# Substitutions in a minibinder against a Nocardioides DUF6916 protein

The surface our binder covers is made of β-strands and their neighbouring loops, with aromatic side chains exposed among small polar and charged ones. It belongs to a DUF6916 domain-containing protein from Nocardioides.

Target sequence: MTMTPIRRHMEPTYSGLRPLLGSEVTVSASVLDGGGVVPLTLEYLSDPVSWGGAMTYSLRLTGPVDARLSPGRYEVVHAACSFVLSLFPVADEVLHVHYESYLSEPV

Starting binder, a helical miniprotein of 84 residues: MTKEEVRELKAKFDGKTPEEGIELAKRLLAEAEAAGDEELVEGVKHFYQRHLKEEIKRLKREAPELGESEEMKELIRTLREYQQ

Modelled complex:
């Protein structure tokens, strides 16, 4: 048995997410969506807006059209870490669903 | 939520100014929470955050002196609450 977790749960930040762009992650679909492990790709971070002591931005992800996720909070698992995102399906294309998560952090 | 339900929710926010979208999102969020519809709660929070971000952008452009105001602090507090 290991005494140290292989993967760390962390809070998502702009600087922490930026190096992960282009990589694959996984989430678990809800039972109502059919369950199962769903691969997603971290596609893009928006330009942040910094004002009033906070920075706000969004993250875009894509996933397979045959494993569509409902709006919800998901534990997102990357090889090195895990974090929670609220995902919303913003567009459905032929092969992919696009998701968006709005994020903020203090500056 | 189904694809059709998501499309219907998006349509409610079409053509709204940031302020109008925030007002609509507050009302819909209260209704979704009262109904116990967790997927809808998350969907409405998405649009709430979108319109908050746009309102912050507008205020930064049009009224930068408000950056330390109580109004801006409240907007930021709301935005950060819904990330949680």
């Amino acid at each position: 048995m290991t005494m140290t977790p292989i993967r760390r749960h962390m809070e998502p930040t702009y600087s922490g997410l930026r190096p992960l762009l282009g990589s694959e992650v996984t989430v678990s679909a809800s039972v109502l969506d059919g369950g199962g492990v769903v691969p997603l790709t971290l596609e893009y971070l928006s330009d942040p807006v910094s004002w009033g002591g906070a920075m706000t931005y969004s993250l875009r992800l894509t996933g397979p059209v045959d494993a569509r996720l409902s709006p919800g909070r998901y534990e997102v698992v990357h090889a090195a870490c895990s974090f929670v995102l609220s995902l919303f399906p913003v567009a459905d294309e032929v092969l992919h669903v696009h998701y968006e998560s709005y994020l903020s952090e203090p500056v | 939520m189904t694809k059709e339900e998501v499309r219907e929710l998006k349509a409610k926010f079409d053509g709204k100014t940031p302020e109008e979208g925030i007002e609509l999102a507050k009302r819909l969020l209260a209704e979704a929470e009262a109904a116990g519809d967790e997927e809808l709660v998350e969907g409405v929070k998405h649009f709430y955050q979108r319109h908050l971000k746009e309102e912050i952008k507008r205020l930064k452009r049009e009224a930068p002196e408000l950056g330390e105001s109580e109004e801006m602090k409240e907007l930021i507090r709301t935005l950060r609450e819904y990330q949680q």

Every structure and outcome here is a model's prediction, untested by experiment. Each mutant is made from, and compared with, the best design so far, called the parent. All substitutions are in the binder.

## 1. Positions 50 and 66

Do p.Arg50His and p.Leu66Phe together improve, impair or maintain predicted binding?

Result: They likely impair it severely. In the parent, Arg50 in helix 3 rests on target Tyr102, and loop residue Leu66 grazes target Trp51. The mutant has no reliable docking position, so we cannot inspect its contacts or tell which substitution is responsible.

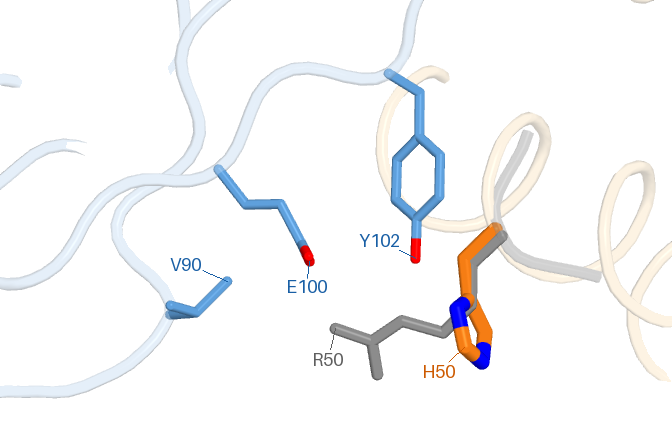
p.Arg50His laid onto the parent's pose near target Val90, Glu100 and Tyr102, with the old side chain gray, the new one orange and target residues blue. Here and below, any dashes link polar atoms that lie close in one sampled model; the text goes by what most predictions agree on, which may be fewer bonds.

## 2. Position 76

Would p.Ile76Gln make the binder better?

Result: Probably not; it looks far worse. Ile76 in helix 4 lies against target Ala54, and with glutamine the complex cannot be modelled confidently. A polar amide may be a poor partner for alanine's methyl group.

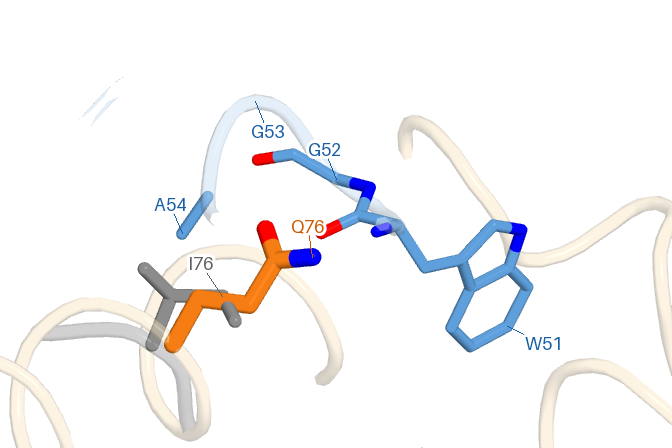
p.Ile76Gln laid onto the parent's pose beside target Trp51 and Ala54.

## 3. Position 9

Is p.Leu9Val worth synthesizing, judging by its predicted affinity?

Result: No, it is expected to bind far worse. Leu9 in helix 1 only brushes target Phe88, and the shorter valine has no consistent target contact. So small a loss hardly explains the drop; valine's poorer fit in helices may contribute.

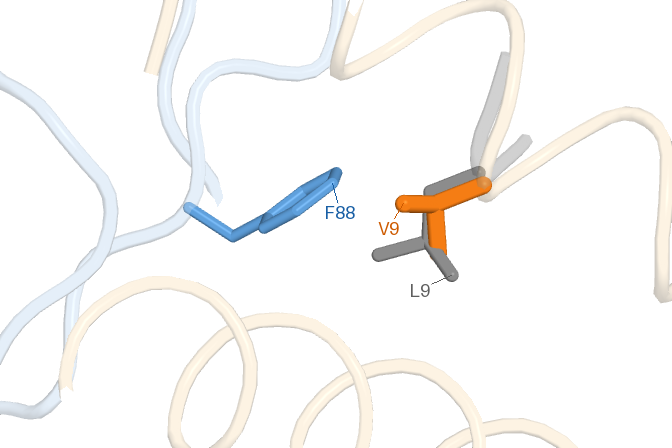
p.Leu9Val near target Phe88.

## 4. Position 64

Does p.Pro64Asp leave predicted affinity intact?

Result: No, predicted affinity drops sharply. Pro64 sits in a loop, just touching target Trp51, and the mutant finds no dependable binding mode. Proline restricts the backbone, so aspartate may loosen the loop while bringing a charge near the aromatic ring.

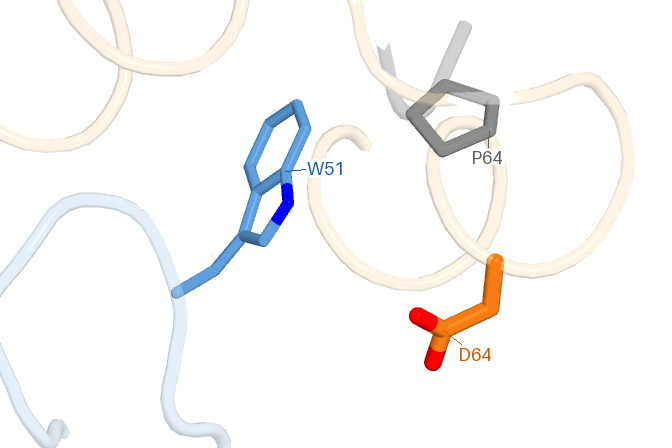
p.Pro64Asp laid onto the parent's pose near target Trp51.

## 5. Position 72

How does predicted affinity change with p.Met72Leu?

Result: It falls steeply. Met72 in helix 4 presses on target Trp51, and with leucine the binder's placement becomes uncertain. Both side chains are hydrophobic, so shape may matter in this parent, but the contacts do not settle the cause.

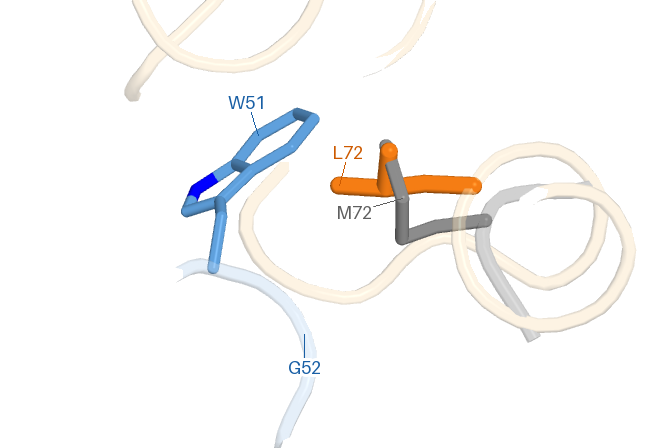
p.Met72Leu laid onto the parent's pose beside target Trp51 and Gly52.

## 6. Position 83

Does p.Gln83Phe strengthen, weaken or preserve predicted binding?

Result: It likely weakens it greatly. Gln83 in helix 4 lies against target Leu103 and Ser104, hydrogen-bonds to Ser104, and bonds through its backbone to target Arg73. No trustworthy complex emerges with phenylalanine, whose rigid ring may be too bulky here.

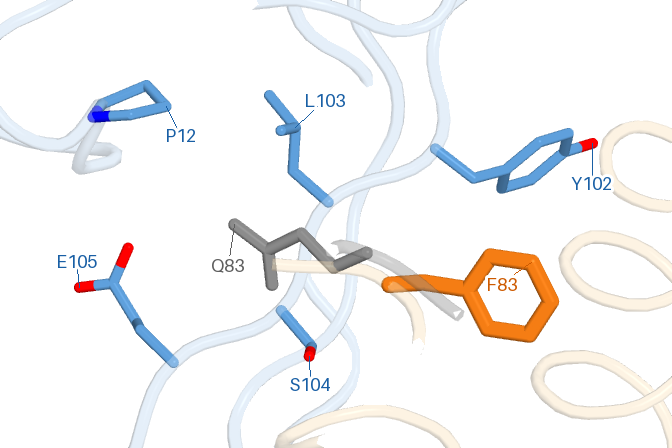
p.Gln83Phe laid onto the parent's pose near target Tyr102, Leu103 and Ser104.

## 7. Positions 43 and 74

Would p.Gly43Ala with p.Glu74Ser make a better binder?

Result: Probably not; the pair looks much worse. Gly43 in helix 3 skims target Pro71 and Phe88, whereas Ala43 keeps no stable contact. Position 74 in helix 4 has none before or after. The binder shifts, and its Leu79 leaves target Ser104, but neither substitution can be singled out.

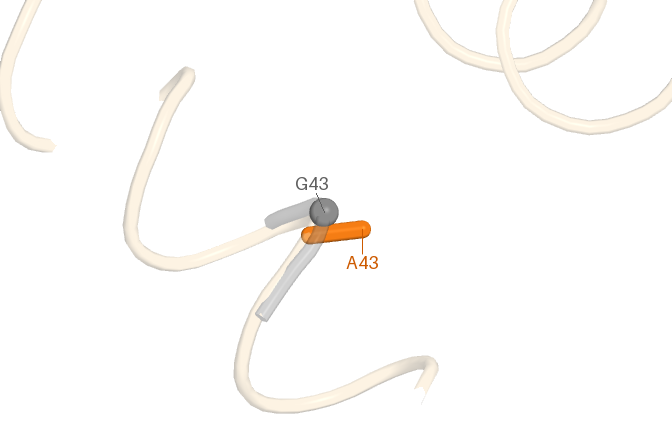
p.Gly43Ala with the parent laid onto the mutant's pose and no target residue close enough to draw.

## 8. Position 53

If our goal is higher predicted affinity, is p.Lys53Phe worth making?

Result: Yes, it is predicted to bind better, and it becomes the parent. Lys53 in helix 3 hydrogen-bonds to target Ser46 and lies on target Thr56 and Tyr102. Phenylalanine gives up the bond, keeps the other two contacts, and adds target Val49 and Tyr57. We can infer that a broad nonpolar ring suits this largely hydrophobic patch better than a charged chain. Elsewhere, binder His46 gains a hydrogen bond to target Glu100, while binder contacts with target Ser70 and Gly72 are lost.

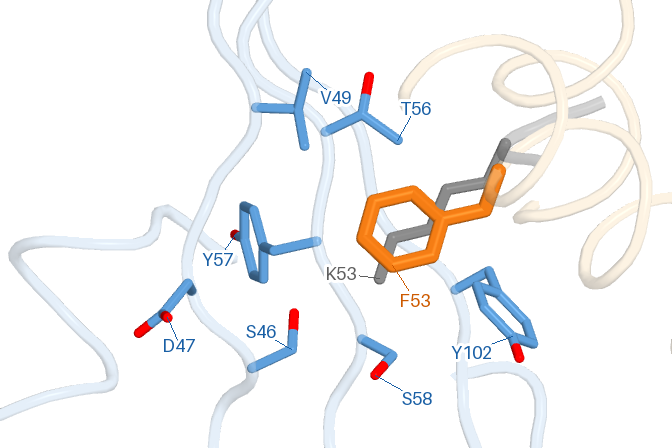
p.Lys53Phe among target Ser46, Val49, Thr56, Tyr57 and Tyr102.

## 9. Position 68

Does modelled affinity stay intact with p.Glu68Asn?

Result: Yes, predicted affinity is about the same, and we keep the parent. Neither side chain at this loop position consistently meets the target. Nearby, binder Leu66 slips off target Trp51 at no evident cost.

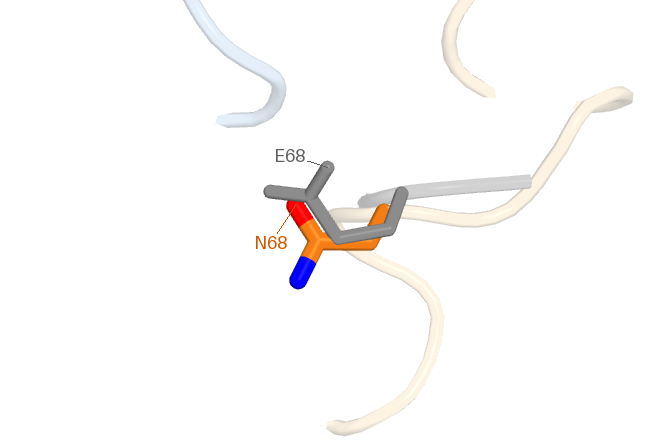
p.Glu68Asn, with no target residue close enough to draw.

## 10. Position 2

What does p.Thr2His do to predicted affinity?

Result: It holds steady, so the parent stays. Threonine and histidine alike make only glancing contact with target Arg68. This position, just ahead of helix 1, seems too peripheral for the exchange to matter.

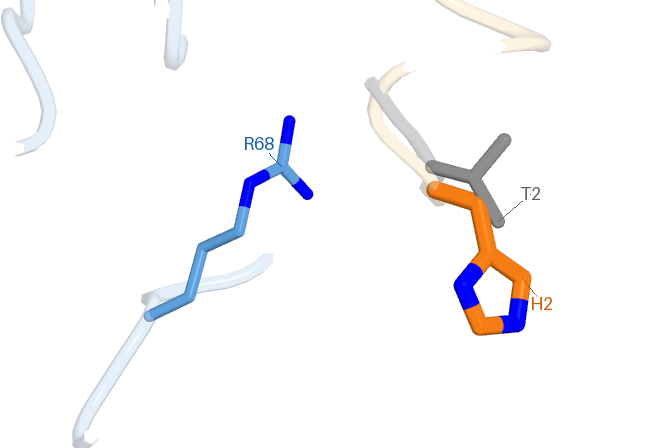
p.Thr2His near target Arg68.

## 11. Positions 67 and 80

Do p.Gly67Val and p.Arg80Gly improve, impair or maintain predicted binding?

Result: They likely impair it. Valine turns a light loop contact into real packing against target Trp51, but binder Pro64 and Leu66 lose their contacts with that residue. In helix 4, Arg80 lies against target Ser104 and hydrogen-bonds to its backbone, while glycine hardly reaches it. Binder Arg50 also loses a hydrogen bond to target Tyr102. Glycine may destabilize the helix too, though either substitution could cause the decline.

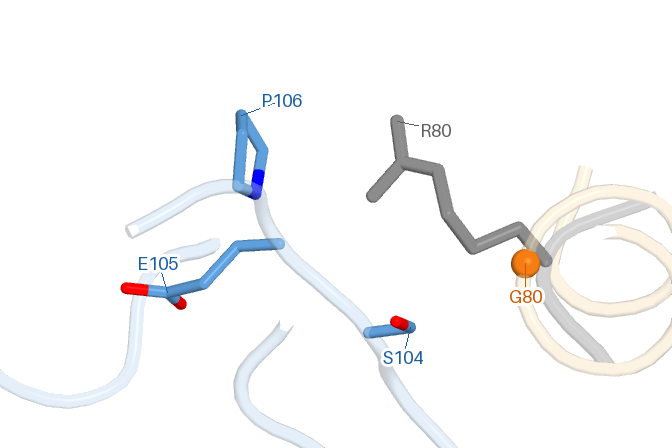
p.Arg80Gly beside target Ser104, Glu105 and Pro106.

## 12. Positions 49 and 50

Would p.Gln49Val with p.Arg50Lys improve the binder?

Result: Probably not; it looks unchanged, and the parent stays. Both helix 3 positions still rest on target Tyr102. Lysine lacks arginine's salt bridge to target Glu100 and hydrogen bond to Tyr102, but also avoids its close approach to the like-charged target Arg60. These effects may cancel, or the packing may simply matter more.

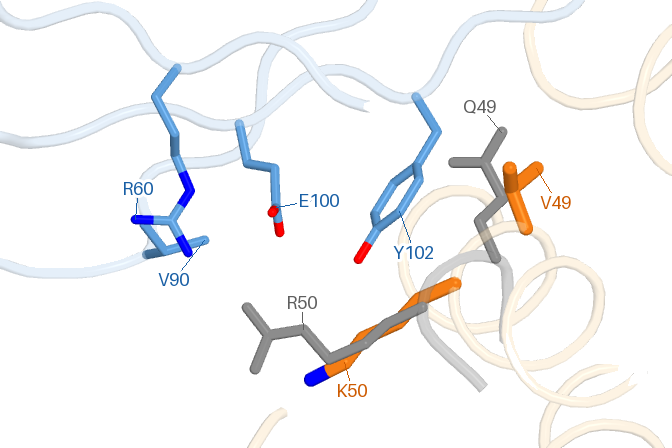
p.Gln49Val and p.Arg50Lys near target Arg60, Glu100 and Tyr102.

## 13. Positions 46 and 67

Going by predicted affinity, is a mutant with p.His46Tyr and p.Gly67Glu worth synthesizing?

Result: Yes, it is expected to bind better, and both substitutions pass into the new parent. In helix 3, Tyr46 keeps histidine's contacts with target Phe88, Val90, Glu100 and Tyr102, including the hydrogen bond to Glu100. Its larger ring may cover them more fully. In the loop, Glu67 lies against target Trp51 and Gly52, which glycine only skims, and hydrogen-bonds to the Gly52 backbone. Binder Arg50 also no longer crowds target Arg60. We cannot divide the credit between the two substitutions.

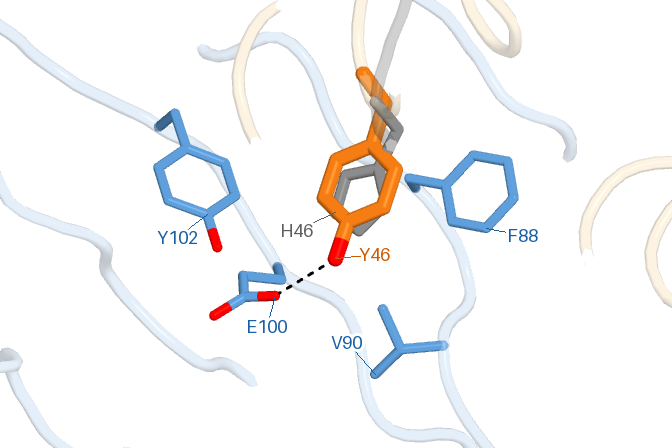
p.His46Tyr among target Phe88, Val90, Glu100 and Tyr102.

## 14. Positions 43 and 79

Do p.Gly43Ala and p.Leu79Met leave computed affinity intact?

Result: Yes, predicted affinity barely moves, and neither is carried forward. Alanine now sits against target Pro71 and Phe88, and Met79 in helix 4 keeps leucine's contact with target Thr56. Alanine is evidently tolerated here, so mutant 7 may reflect its other substitution or its different parent.

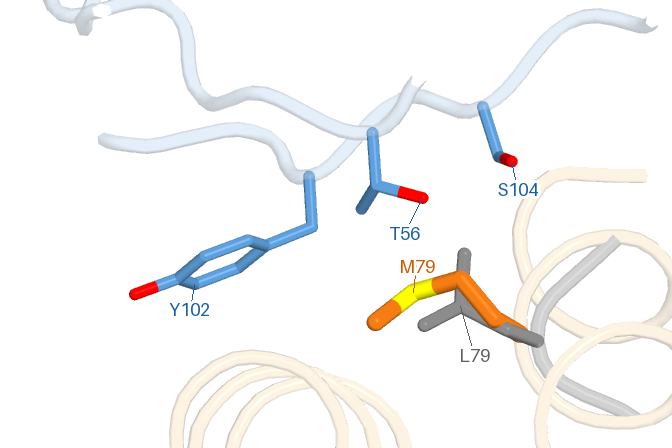
p.Leu79Met near target Thr56, Tyr102 and Ser104.

## 15. Positions 43 and 49

How does predicted affinity respond to p.Gly43Ala with p.Gln49Met?

Result: It holds steady, and we keep the parent. Alanine again meets target Pro71 and Phe88, while methionine takes over glutamine's contact with target Tyr102. Binder Glu42 loses touch with Pro71, and binder Val6 with target Pro89, perhaps offsetting the added packing.

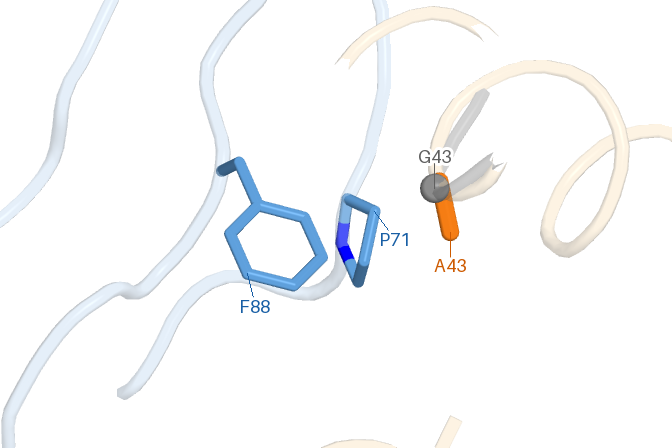
p.Gly43Ala beside target Pro71 and Phe88.

## 16. Positions 60 and 83

Do p.Lys60Asn and p.Gln83Ala strengthen, weaken or preserve predicted binding?

Result: They likely preserve it, and the parent stays. Asn60 in helix 3 still touches target Trp51 but lacks lysine's hydrogen bond to the target Ser50 backbone. Ala83 stays against target Leu103 and Ser104 without the hydrogen bonds to Arg73 and Ser104. Those bonds appear dispensable, which supports bulk as the difficulty in mutant 6.

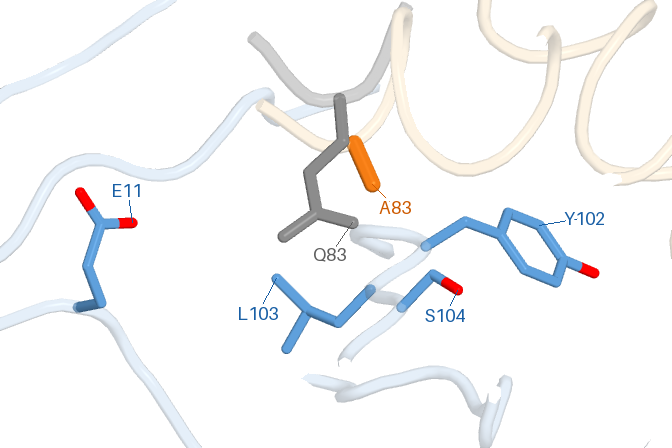
p.Gln83Ala near target Tyr102, Leu103 and Ser104.

## 17. Position 68

Would p.Glu68Asn make the current parent better?

Result: Probably not; it looks unchanged and is set aside. Even with glutamate now next door at position 67, neither Glu68 nor Asn68 has a lasting target contact.

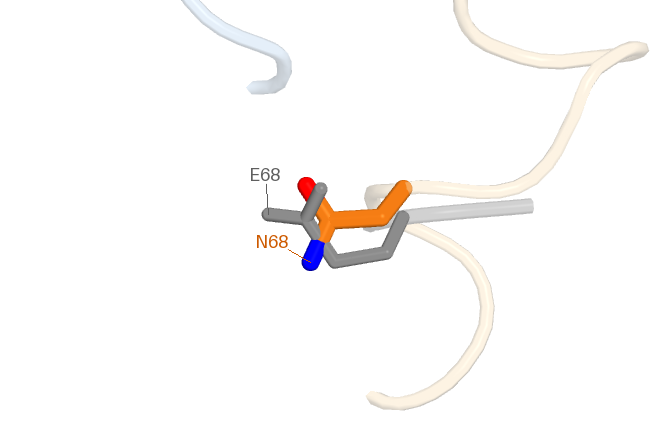
p.Glu68Asn, with no target residue near enough to be shown.

## 18. Positions 60 and 67

Is p.Lys60Met with p.Glu67Tyr worth making if we want higher predicted affinity?

Result: No, it is predicted to bind worse. Met60 keeps target Trp51 and adds target Val49, but loses the bond to target Ser50, as the tolerated asparagine does. Tyr67 lies on Trp51 and bonds to it through its own backbone, giving up target Gly52. Binder Ile76 also leaves target Ala54. The added bulk may disturb the fit around the tryptophan, though neither substitution is tested alone.

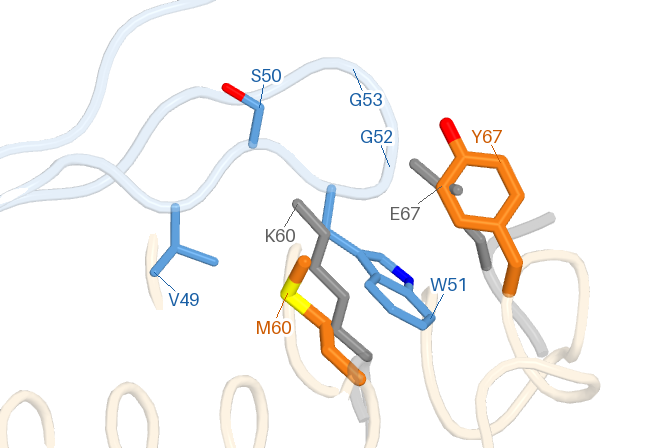
p.Lys60Met and p.Glu67Tyr around target Val49, Ser50, Trp51 and Gly52.

## 19. Positions 67 and 72

Does modelled affinity remain intact with p.Glu67Lys and p.Met72Val?

Result: Yes, it is predicted to stay about level, and the parent stays. Both new side chains touch target Trp51, although binder Ile56 no longer does. Lys67 reverses the charge and loses the bond to target Gly52, so neither feature seems essential. The contacts do not explain why valine is tolerated at position 72 when leucine, in an earlier parent, is not.

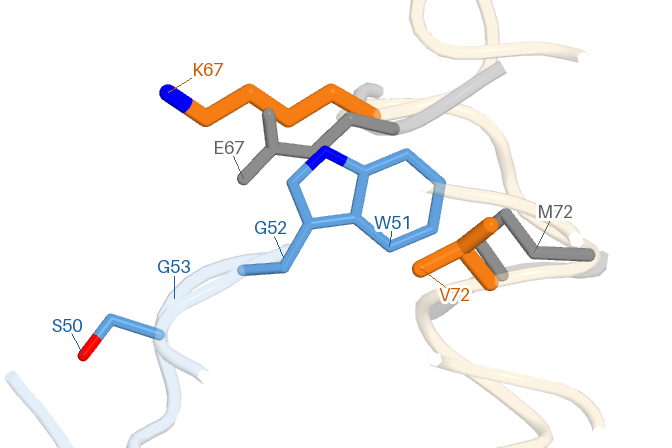
p.Glu67Lys and p.Met72Val near target Trp51 and Gly52.

## What this target wants from a binder

The best design is mutant 13, carrying p.His46Tyr, p.Lys53Phe and p.Gly67Glu. It has a confidently modelled interface and is predicted to bind far better than the starting binder.

Final sequence: MTKEEVRELKAKFDGKTPEEGIELAKRLLAEAEAAGDEELVEGVKYFYQRHLFEEIKRLKREAPELEESEEMKELIRTLREYQQ

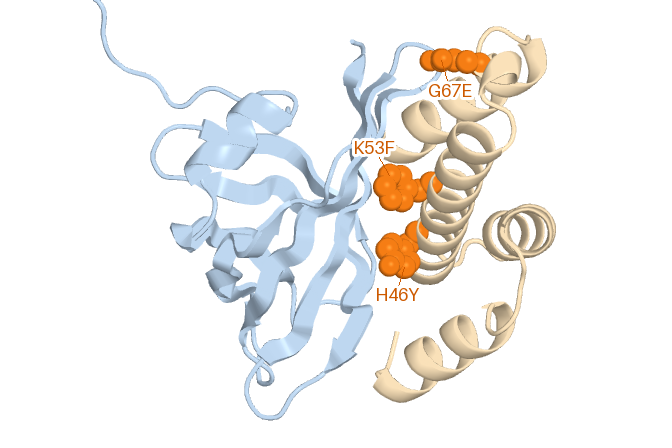
The whole final complex, with the target pale blue, the binder pale orange and the side chains that differ from the start as orange spheres.

The predictions favor aromatic side chains on helix 3. Binder Phe53, the only gain traced to a single substitution, spans target Val49, Thr56, Tyr57 and Tyr102. Binder Tyr46 covers target Phe88 and Val90 while hydrogen-bonding to Glu100. Positions 49 and 50 rest on target Tyr102, with glutamine, valine or methionine tolerated at 49, and arginine or lysine at 50.

Around target Trp51, the predictions favor close, mostly aliphatic packing from binder Ile56, Leu59, Lys60, Met72 and Ile76, with a long, flexible glutamate or lysine at 67. They also favor keeping binder Leu9, Pro64 and Arg80, although the evidence for Arg80 comes from a double mutant. Positions 2 and 68, and several individual hydrogen bonds, seem to matter little.

The substitutions to avoid, on these predictions, are a polar side chain at 76, a bulky ring at 83, leucine at 72, and the pairing of Met60 with Tyr67.